The target is a Holliday junction resolvase: MIYQKIVINLEPKAQSRPRFARCGRGVVAYEKKEMRVWRAKCSELIEEAFRAEELMEGPLKIDVTFYILPPKYISSKKKLKEKLEAEEIFCDKKPDVDNYLKALLDSMTGVIFKDDGQVVECRARKLYSLKPRIEFEIKEMLDND

The starting antibody Fv, numbered sequentially along each chain, with H: and L: marking its heavy and light residues and target residues left unprefixed: VH: EVQLVQSGPELKKPGASVKVSCKASGYKFTHLRINWVRQAPGQGLEWMGWIYDKYDVSTYADDFKGRFVFSLDTSVSTAYLQISSLKAEDTAVYYCERRAGLANWGQGTLVTVSS VL: DIQVTQSPSSLSASVGDRVTITCITSTDDIGNLNWYQQKPGKVPKLLISGAYNLQPGVPSRFSGSGSGTDFTLTISSLQPEDVATYYCLQHGLEPDTFGQGTKVEIK

Modelled complex:
């Protein structure tokens, strides 16, 4: 069991709903190209940072912070500047934190663990930051842990 | 440990095609992600693009759109770079690379194009 | 398009000298900067990932620093085996972009 904080310097992106397109005999669900590209890049950065030789196999605990670029009505306010730079302002707007987490967990699958069902405990939060990124910690849960 | 083993050197005439292979071994993941990098003689490193089968992603840098095609055969854990209509300017060492762990570069494949 | 400007293009220093190599990127939200060492006739070797993370087996005299658009590779005490060309790579935003390289020689 090794516990370390991992930083992914990539703007967080929330799981998008599938799109639908007509093909000859019916309708096909698909995912936007930009969502696929984001997941591919996130997966690469995770694998580079995590440096595991093997997938983690046991039950897992994960703690995640999504740092979201603020909208102009927050970033332009002089009154909020110190709190924003201290990363103390919660992002309480859409997209929902669970959609950010879905995209991240998918990017970890096949890189950190085989199946996101292995995640038995999860904590996540969204904060505004001028340095958008994803920070997470993951550890294998041992018996009596 | 992941190892990337590339096919041997190629000597080609202008107008021909070449296919460079990059086989991953020691890889326990179900998906293959490969970057391709070119280095012309005496020159620096140049990112050509990448391919990743899990997300159906292949991206080519602008200078490599057209004659350069990446592909994967996941049944044998092998990535391929195909270059068509070879030009003398394509003479270079071509590397495959995976950004995970230490020393995840293939040994390089020299492609020489001369008449 | 992302531009990565590496400087100097070459340098010559004595054994034991402190050497610094700089990469400047055209956008300031790139945090994914790798440093590579390539000795003549060899494949590139990753030294530092994520601007700061020293790879296993890399001597502690190598370190990375910087943020935003300005990043630095430092060799605290140059050794004869450090003669190589060094490249930075930004890869958080497509297209991934290498710096032009810095050739390091011993005086």
């Amino acid at each position: 069991m090794i516990y370390q904080k991992i930083v992914i310097n990539l703007e967080p992106k929330a799981q998008s709903r599938p799109r639908f397109a007509r093909c000859g005999r019916g309708v096909v669900a698909y995912e936007k190209k930009e969502m696929r590209v984001w997941r591919a890049k996130c997966s690469e950065l995770i694998e580079e940072a995590f440096r595991a030789e093997e997938l983690m196999e046991g039950p897992l605990k994960i703690d995640v912070t999504f740092y979201i670029l603020p909208p102009k009505y927050i970033s332009s306010k002089k009154k909020l500047k110190e709190k924003l730079e201290a990363e103390e302002i919660f992002c309480d707007k859409k997209p929902d934190v669970d959609n950010y987490l879905k995209a991240l967990l998918d990017s970890m699958t096949g890189v950190i663990f085989k199946d996101d069902g292995q995640v038995v405990e999860c904590r996540a939060r969204k904060l505004y930051s001028l340095k958008p990124r994803i920070e997470f910690e993951i550890k294998e849960m041992l018996d009596n842990d | 440990e992941v190892q990337l083993v590339q096919s041997g050197p190629e000597l080609k005439k202008p107008g021909a095609s070449v296919k460079v292979s990059c086989k991953a071994s020691g890889y326990k993941f179900t998906h293959l992600r490969i970057n391709w990098v070119r280095q012309a003689p005496g020159q620096g490193l140049e990112w050509m693009g990448w391919i990743y089968d899990k997300y159906d992603v292949s991206t080519y840098a602008d200078d490599f759109k057209g004659r350069f095609v990446f592909s994967l055969d996941t049944s044998v854990s092998t990535a391929y770079l195909q270059i068509s209509s070879l030009k003398a300017e394509d003479t270079a060492v071509y590397y495959c690379e995976r950004r995970a762990g230490l020393a995840n570069w293939g040994q390089g494949t020299l492609v020489t194009v001369s008449s | 398009d992302i531009q990565v400007t590496q400087s100097p293009s070459s340098l010559s220093a004595s054994v034991g000298d402190r050497v610094t190599i700089t990469c400047i990127t055209s956008t300031d939200d790139i945090g994914n900067l790798n440093w590579y060492q390539q000795k003549p006739g060899k494949v590139p070797k990753l030294l530092i990932s994520g601007a700061y993370n020293l790879q296993p087996g890399v001597p502690s005299r190598f370190s990375g620093s910087g943020s935003g658009t300005d990043f630095t590779l430092t060799i605290s005490s140059l050794q004869p085996e450090d003669v190589a060309t060094y490249y930075c790579l930004q890869h958080g935003l497509e297209p991934d972009t290498f710096g032009q390289g810095t050739k390091v020689e011993i005086k």

Every structure and binding outcome here is a computed prediction, with no experimental measurement behind it.

## Step 1

H:F29M + L:N34Y + L:E94T is predicted to reduce affinity. In CDR-H1, H:F29 rests against L55 and V111, whereas methionine only grazes that patch. L:Y34 keeps the hydrogen bond to E48, and L:T94 gives up a marginal contact with V37. The H:R99 salt bridge to E44 also goes. Either that or the looser packing could explain the drop.

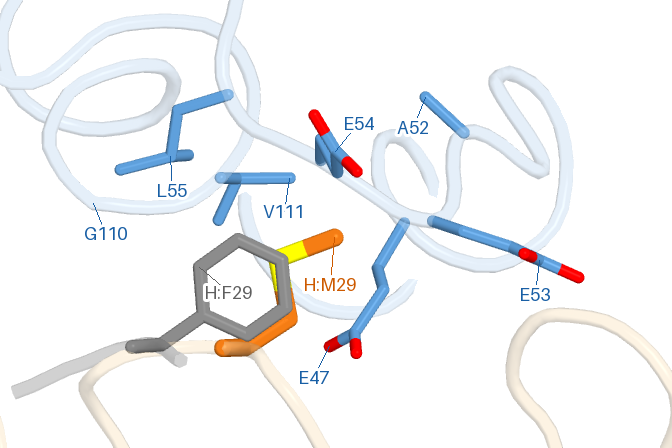
H:F29M near L55 and V111, with the old side chain gray, the new one orange and target residues blue. These views use one predicted model apiece and draw its polar contacts as dashes; the text follows the consensus of the predictions, so the two can differ.

## Step 2

With H:R33V + L:S49K, the modelled hold on the target is much weaker. In the parent, H:R33 lies against E44 and forms a salt bridge with E47, while framework residue L:S49 touches E48. The variant cannot be placed reliably. Removing a cation from this acidic helix is a plausible cause, but so is crowding by the new lysine.

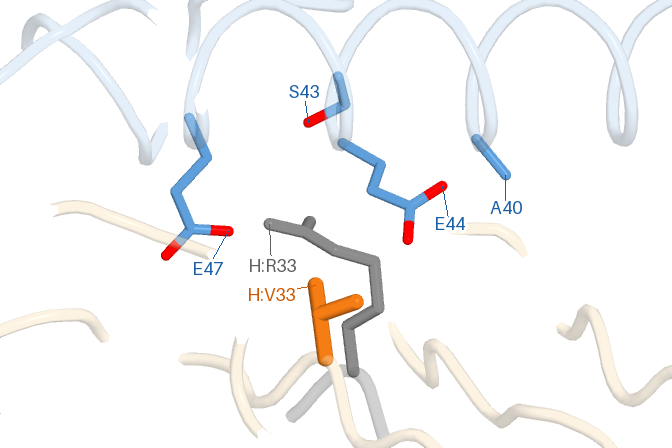
H:R33V with target residues E44 and E47.

## Step 3

In the model, L:S49G appears to compromise binding. Glycine keeps little of the serine's contact with E48, and the heavy chain loses contacts too, including the H:N35 hydrogen bond to E44. This small framework side chain may help seat the Fv on the helix.

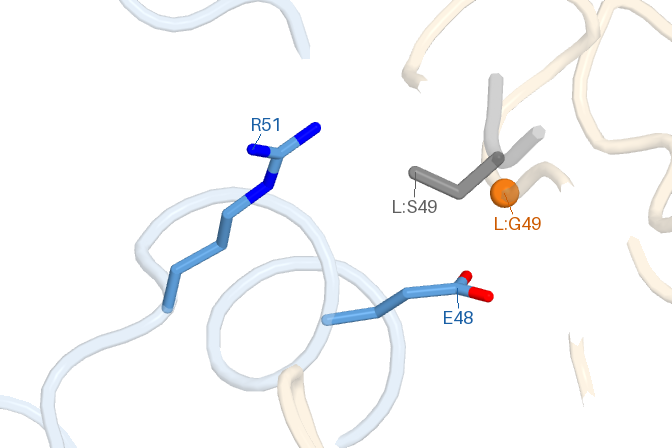
L:S49G beside E48 and R51.

## Step 4

H:Y55I is judged far worse than the parent in predicted binding. This CDR-H2 tyrosine lies across R36, R39 and A40, hydrogen-bonds to D106, and bonds to R36 through its backbone. With isoleucine, no dependable complex emerges. A short, branched side chain probably cannot cover the same surface as the ring.

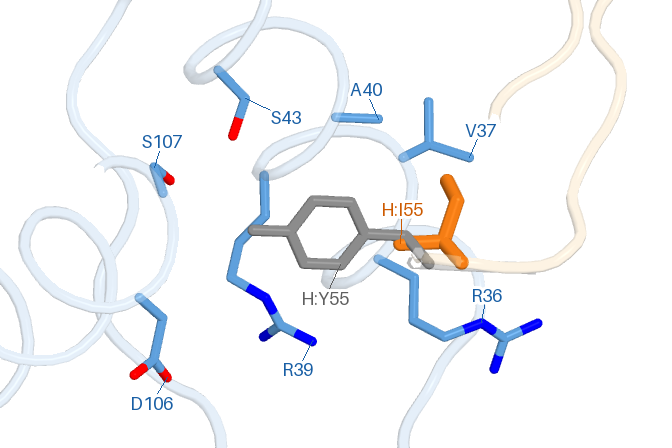
H:Y55I among R36, R39, A40 and D106.

## Step 5

I expect H:Y52E + H:K54S + L:G92F to leave binding about unchanged. H:E52 retains the contact with A40 but loses the hydrogen bond to S43. H:S54 drops the lysine's bonds to the D106 and T109 backbones, and L:F92 finds no lasting partner. New contacts may compensate, notably a bond from H:H31 to the T109 backbone.

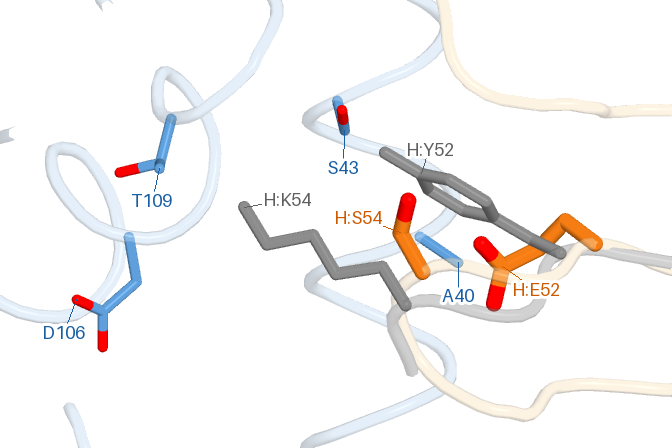
H:Y52E and H:K54S near A40, S43, D106 and T109.

## Step 6

On this prediction, L:N32D would make binding weaker. The CDR-L1 asparagine hydrogen-bonds to the N9 backbone and leans on N9 and L45. Aspartate is nearly the same shape, but it loses these contacts and puts a negative charge near E48, so repulsion is the likely cost.

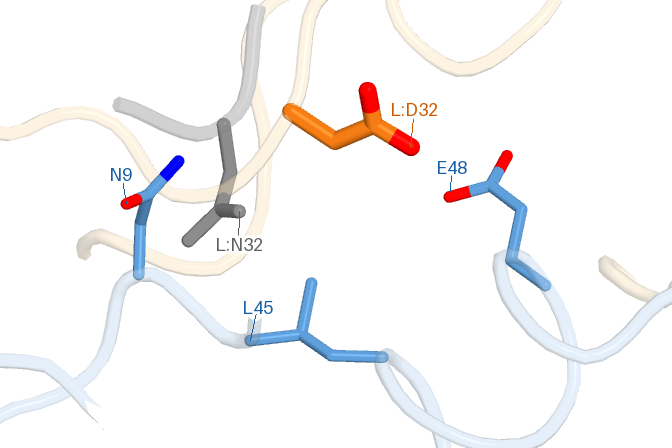
L:N32D with N9, L45 and E48.

## Step 7

H:F29Y + H:A100I + L:G92E is computed to reduce affinity sharply. The parent has H:F29 on L55 and V111, H:A100 against E47, and L:G92 just reaching L10 and K41. All three side chains grow, and the model finds no convincing arrangement. Crowding is possible, but the responsible position is unclear.

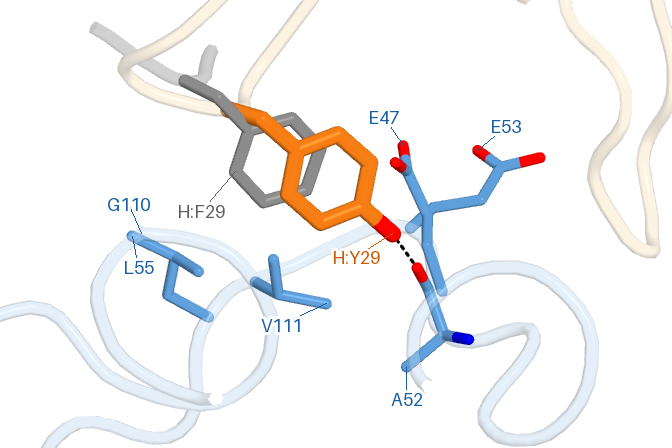
H:F29Y near L55, G110 and V111.

## Step 8

With H:A100S, the predicted hold is stronger. Serine keeps this CDR-H3 position against E47. Around it, H:G101 gains a backbone-to-backbone hydrogen bond with E47, H:F29 reaches E47, and H:R33 adds a salt bridge to E44. A small polar residue seems to settle the loop against the acidic helix. This variant becomes the parent.

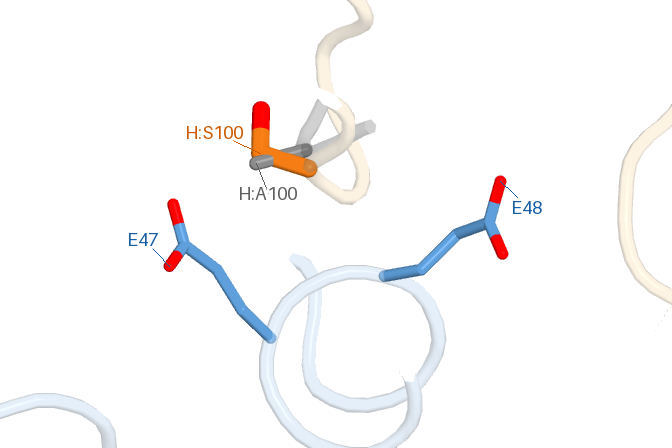
H:A100S beside E47 and E48.

## Step 9

H:F29K + H:R33K appears to boost binding in the model. H:K29 leaves L55 but stays against E47 and V111, and it hydrogen-bonds to the backbones of A52, E53 and V111. A lysine amine is well suited to exposed loop carbonyls. Its neighbours follow, with H:K28 bonding to E53 and H:T30 to G110. H:K33 keeps the E44 salt bridge but loses the one to E47. The new contacts cluster around H:K29, though the pair is only tested together. Both mutations carry forward.

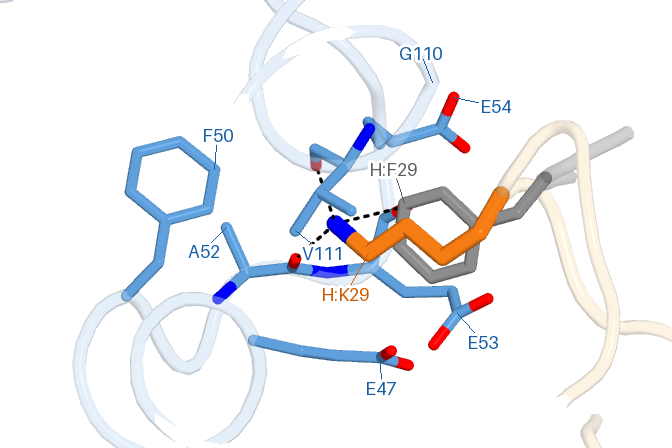
H:F29K among E47, A52, E53 and V111.

## Step 10

For H:K54D + H:S100G, predicted binding is judged worse. Aspartate cannot donate the lysine's hydrogen bonds to the D106 and T109 backbones, and glycine only brushes E47. Those lysine bonds also vanished in step 5 without a net cost, so the new negative charge or the missing serine may matter more.

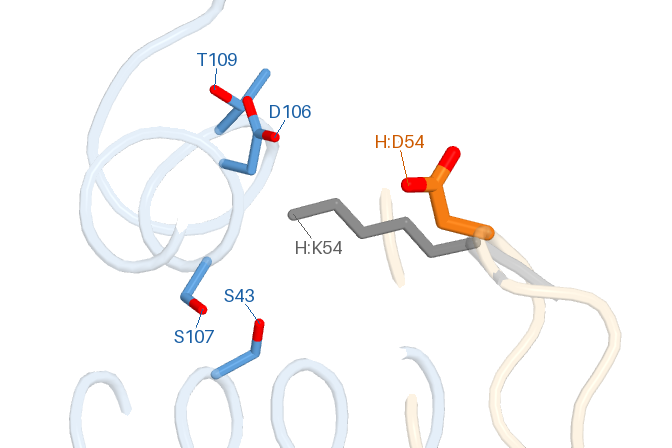
H:K54D near D106 and T109.

## Step 11

I expect H:L102I to make no real difference to binding. Neither side chain keeps a contact with the target, which fits a neutral exchange of similar residues in CDR-H3. The parent keeps leucine.

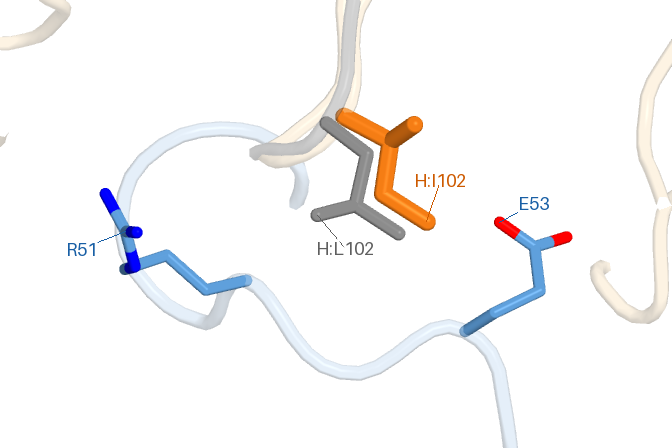
H:L102I with target residues R51 and E53.

## Step 12

As modelled, H:Y52T + H:S100E would make binding much weaker. Threonine loses the tyrosine's contact with S43 and scarcely reaches A40. H:E100 sets its carboxylate close to E47, and the H:R98 salt bridge to E47 disappears. Since H:Y52 was replaced without net loss in step 5, I suspect mainly the charge repulsion.

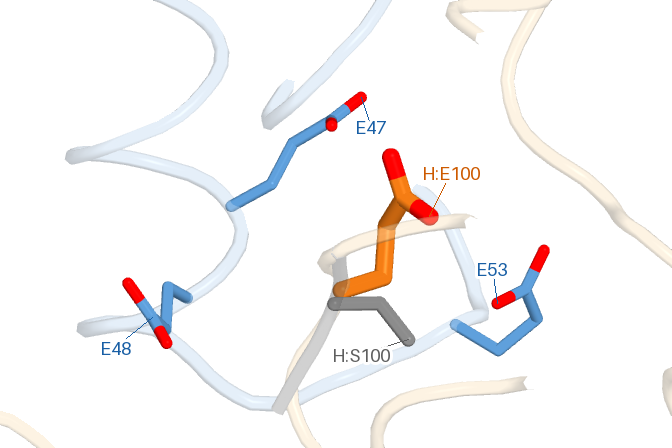
H:S100E near E47, E48 and E53.

## Step 13

H:K29P + H:H31N + H:G101R is predicted to lower affinity. Proline has neither a side-chain amine nor a backbone NH, and all the H:K29 contacts go, along with the H:K28 contacts to E53. H:N31 stays marginal, like the histidine. H:R101 gains a backbone bond to E47 and touches R51, apparently too little to offset the detached position 29.

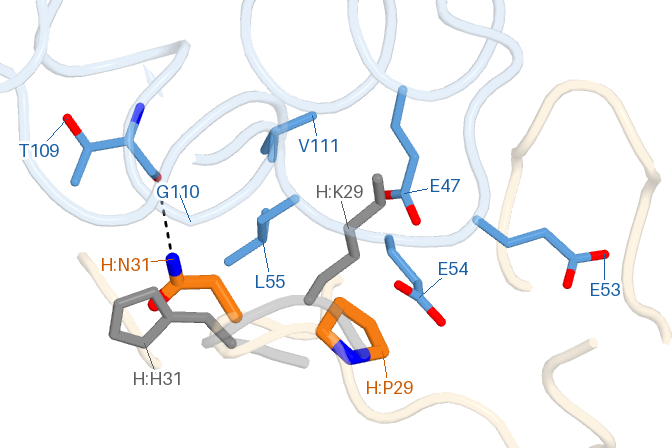
H:K29P and H:H31N near E53, T109, G110 and V111.

## Step 14

With H:K33R + H:G101Y, the computed hold is essentially unchanged. Arginine keeps the E44 salt bridge but loses the lysine's contact with A40. Where glycine hardly met the target, tyrosine lies against R51 and A52 and makes a backbone bond to E47. Losses elsewhere, such as H:V2 leaving E53, may cancel that gain. Neither mutation is kept.

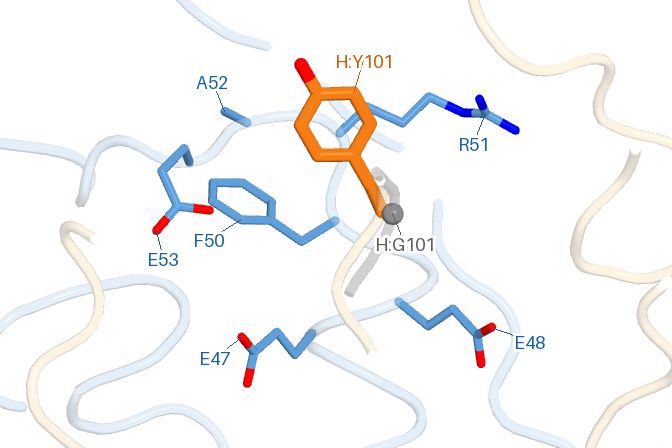
H:G101Y with E47, R51 and A52.

## Step 15

H:K29Y + H:Y55L + H:R99G appears to compromise modelled binding severely. H:Y29 hydrogen-bonds to E47 but abandons A52, E53 and V111. H:L55 still covers R36, R39 and A40 but loses D106, and H:G99 removes a salt bridge to E44. Three anchors are disturbed together, so none can be singled out.

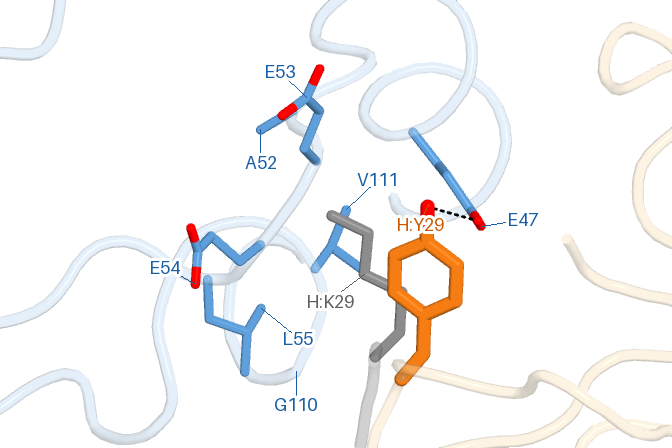
H:K29Y near E47, A52, E53 and V111.

## Step 16

H:Y55F is judged about equivalent to the parent in predicted binding. Phenylalanine loses the D106 contacts but keeps the ring against R36, R39 and A40, as well as the backbone bond to R36. Set beside the isoleucine of step 4, this suggests that the ring matters more than the hydroxyl. The parent retains tyrosine.

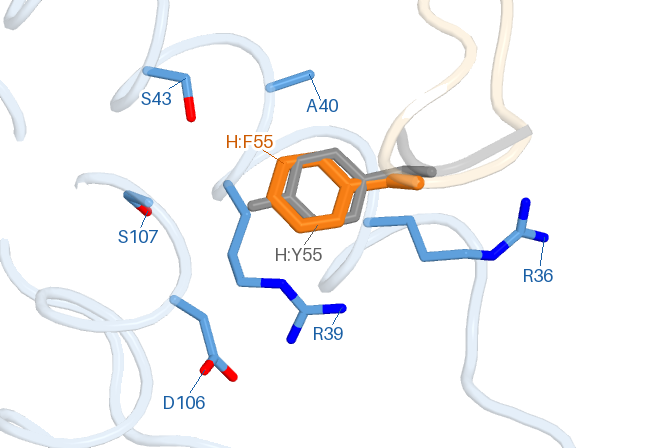
H:Y55F among R36, R39, A40 and D106.

## Step 17

I expect H:S58R + H:G101Y + L:H91Q to strengthen binding. In CDR-L3, glutamine preserves the histidine's hydrogen bonds to E44 and E48 and shifts its packing from E44 to L45. H:Y101 again bonds to the E47 backbone and lies against R51. H:R58 makes no lasting contact, losing the serine's backbone bond to the target's K33. Meanwhile H:K33 moves its salt bridge from E44 to E47, and H:W50 regains K41 and E44. H:G101Y brought no net gain in step 14, so the credit stays with the combination, and all three are kept.

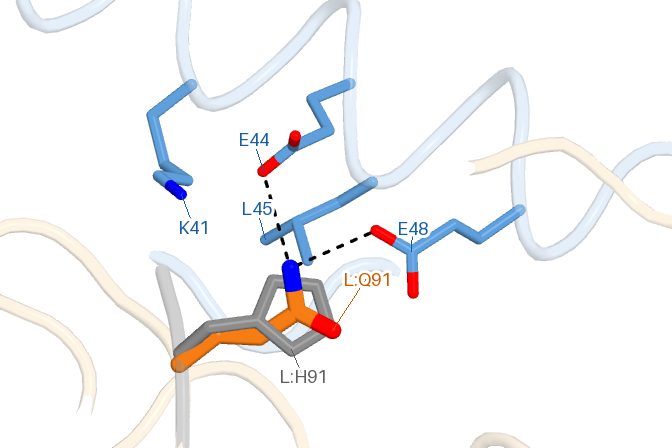
L:H91Q with K41, E44, L45 and E48.

## The final design and what the target wants

The best design carries H:F29K + H:R33K + H:S58R + H:A100S + H:G101Y + L:H91Q. It has a confidently modelled interface and is predicted to bind far better than the start.

Its sequence is: VH: EVQLVQSGPELKKPGASVKVSCKASGYKKTHLKINWVRQAPGQGLEWMGWIYDKYDVRTYADDFKGRFVFSLDTSVSTAYLQISSLKAEDTAVYYCERRSYLANWGQGTLVTVSS VL: DIQVTQSPSSLSASVGDRVTITCITSTDDIGNLNWYQQKPGKVPKLLISGAYNLQPGVPSRFSGSGSGTDFTLTISSLQPEDVATYYCLQQGLEPDTFGQGTKVEIK

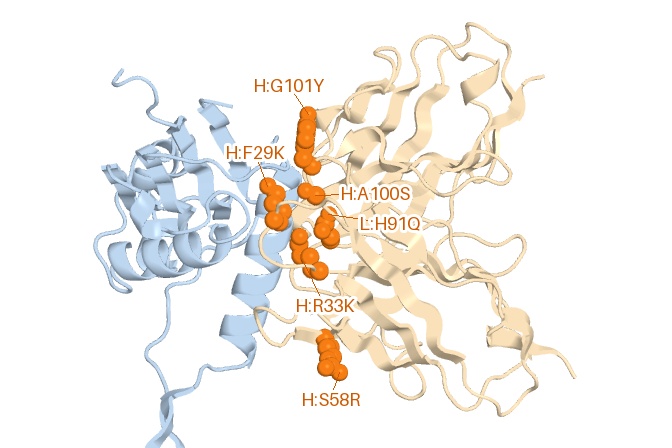
The final complex, with the target pale blue, the binder pale orange and side chains that differ from the start as orange spheres.

The predictions favor meeting the helix glutamates E44, E47 and E48 with positive charges and hydrogen-bond donors. Lysine or arginine at H:33, together with H:R98 and H:R99, supplies the charge. H:N35, L:N32, L:N34 and L:Q91 supply neutral donors, and a small, polar serine suits H:100. The helix's own positive charge at K41 is answered by L:D96.

Along the same helix, the models favor aromatic cover: H:W50 over A40, K41 and E44, and tyrosine or phenylalanine at H:55 over R39 and A40. The loop backbones at A52, E53 and V111 are best served, among the residues tried, by lysine at H:29. H:Y52 and H:K54 seem more negotiable, and tyrosine fits at H:101, though its own benefit is unproven.

The predictions argue against acidic residues facing the glutamates, as at L:32 and probably H:100, against isoleucine at H:55, and against glycine at L:49. With less certainty, since these changes came in combinations, they also disfavor removing the charge at H:33 or H:99 and giving up the lysine at H:29.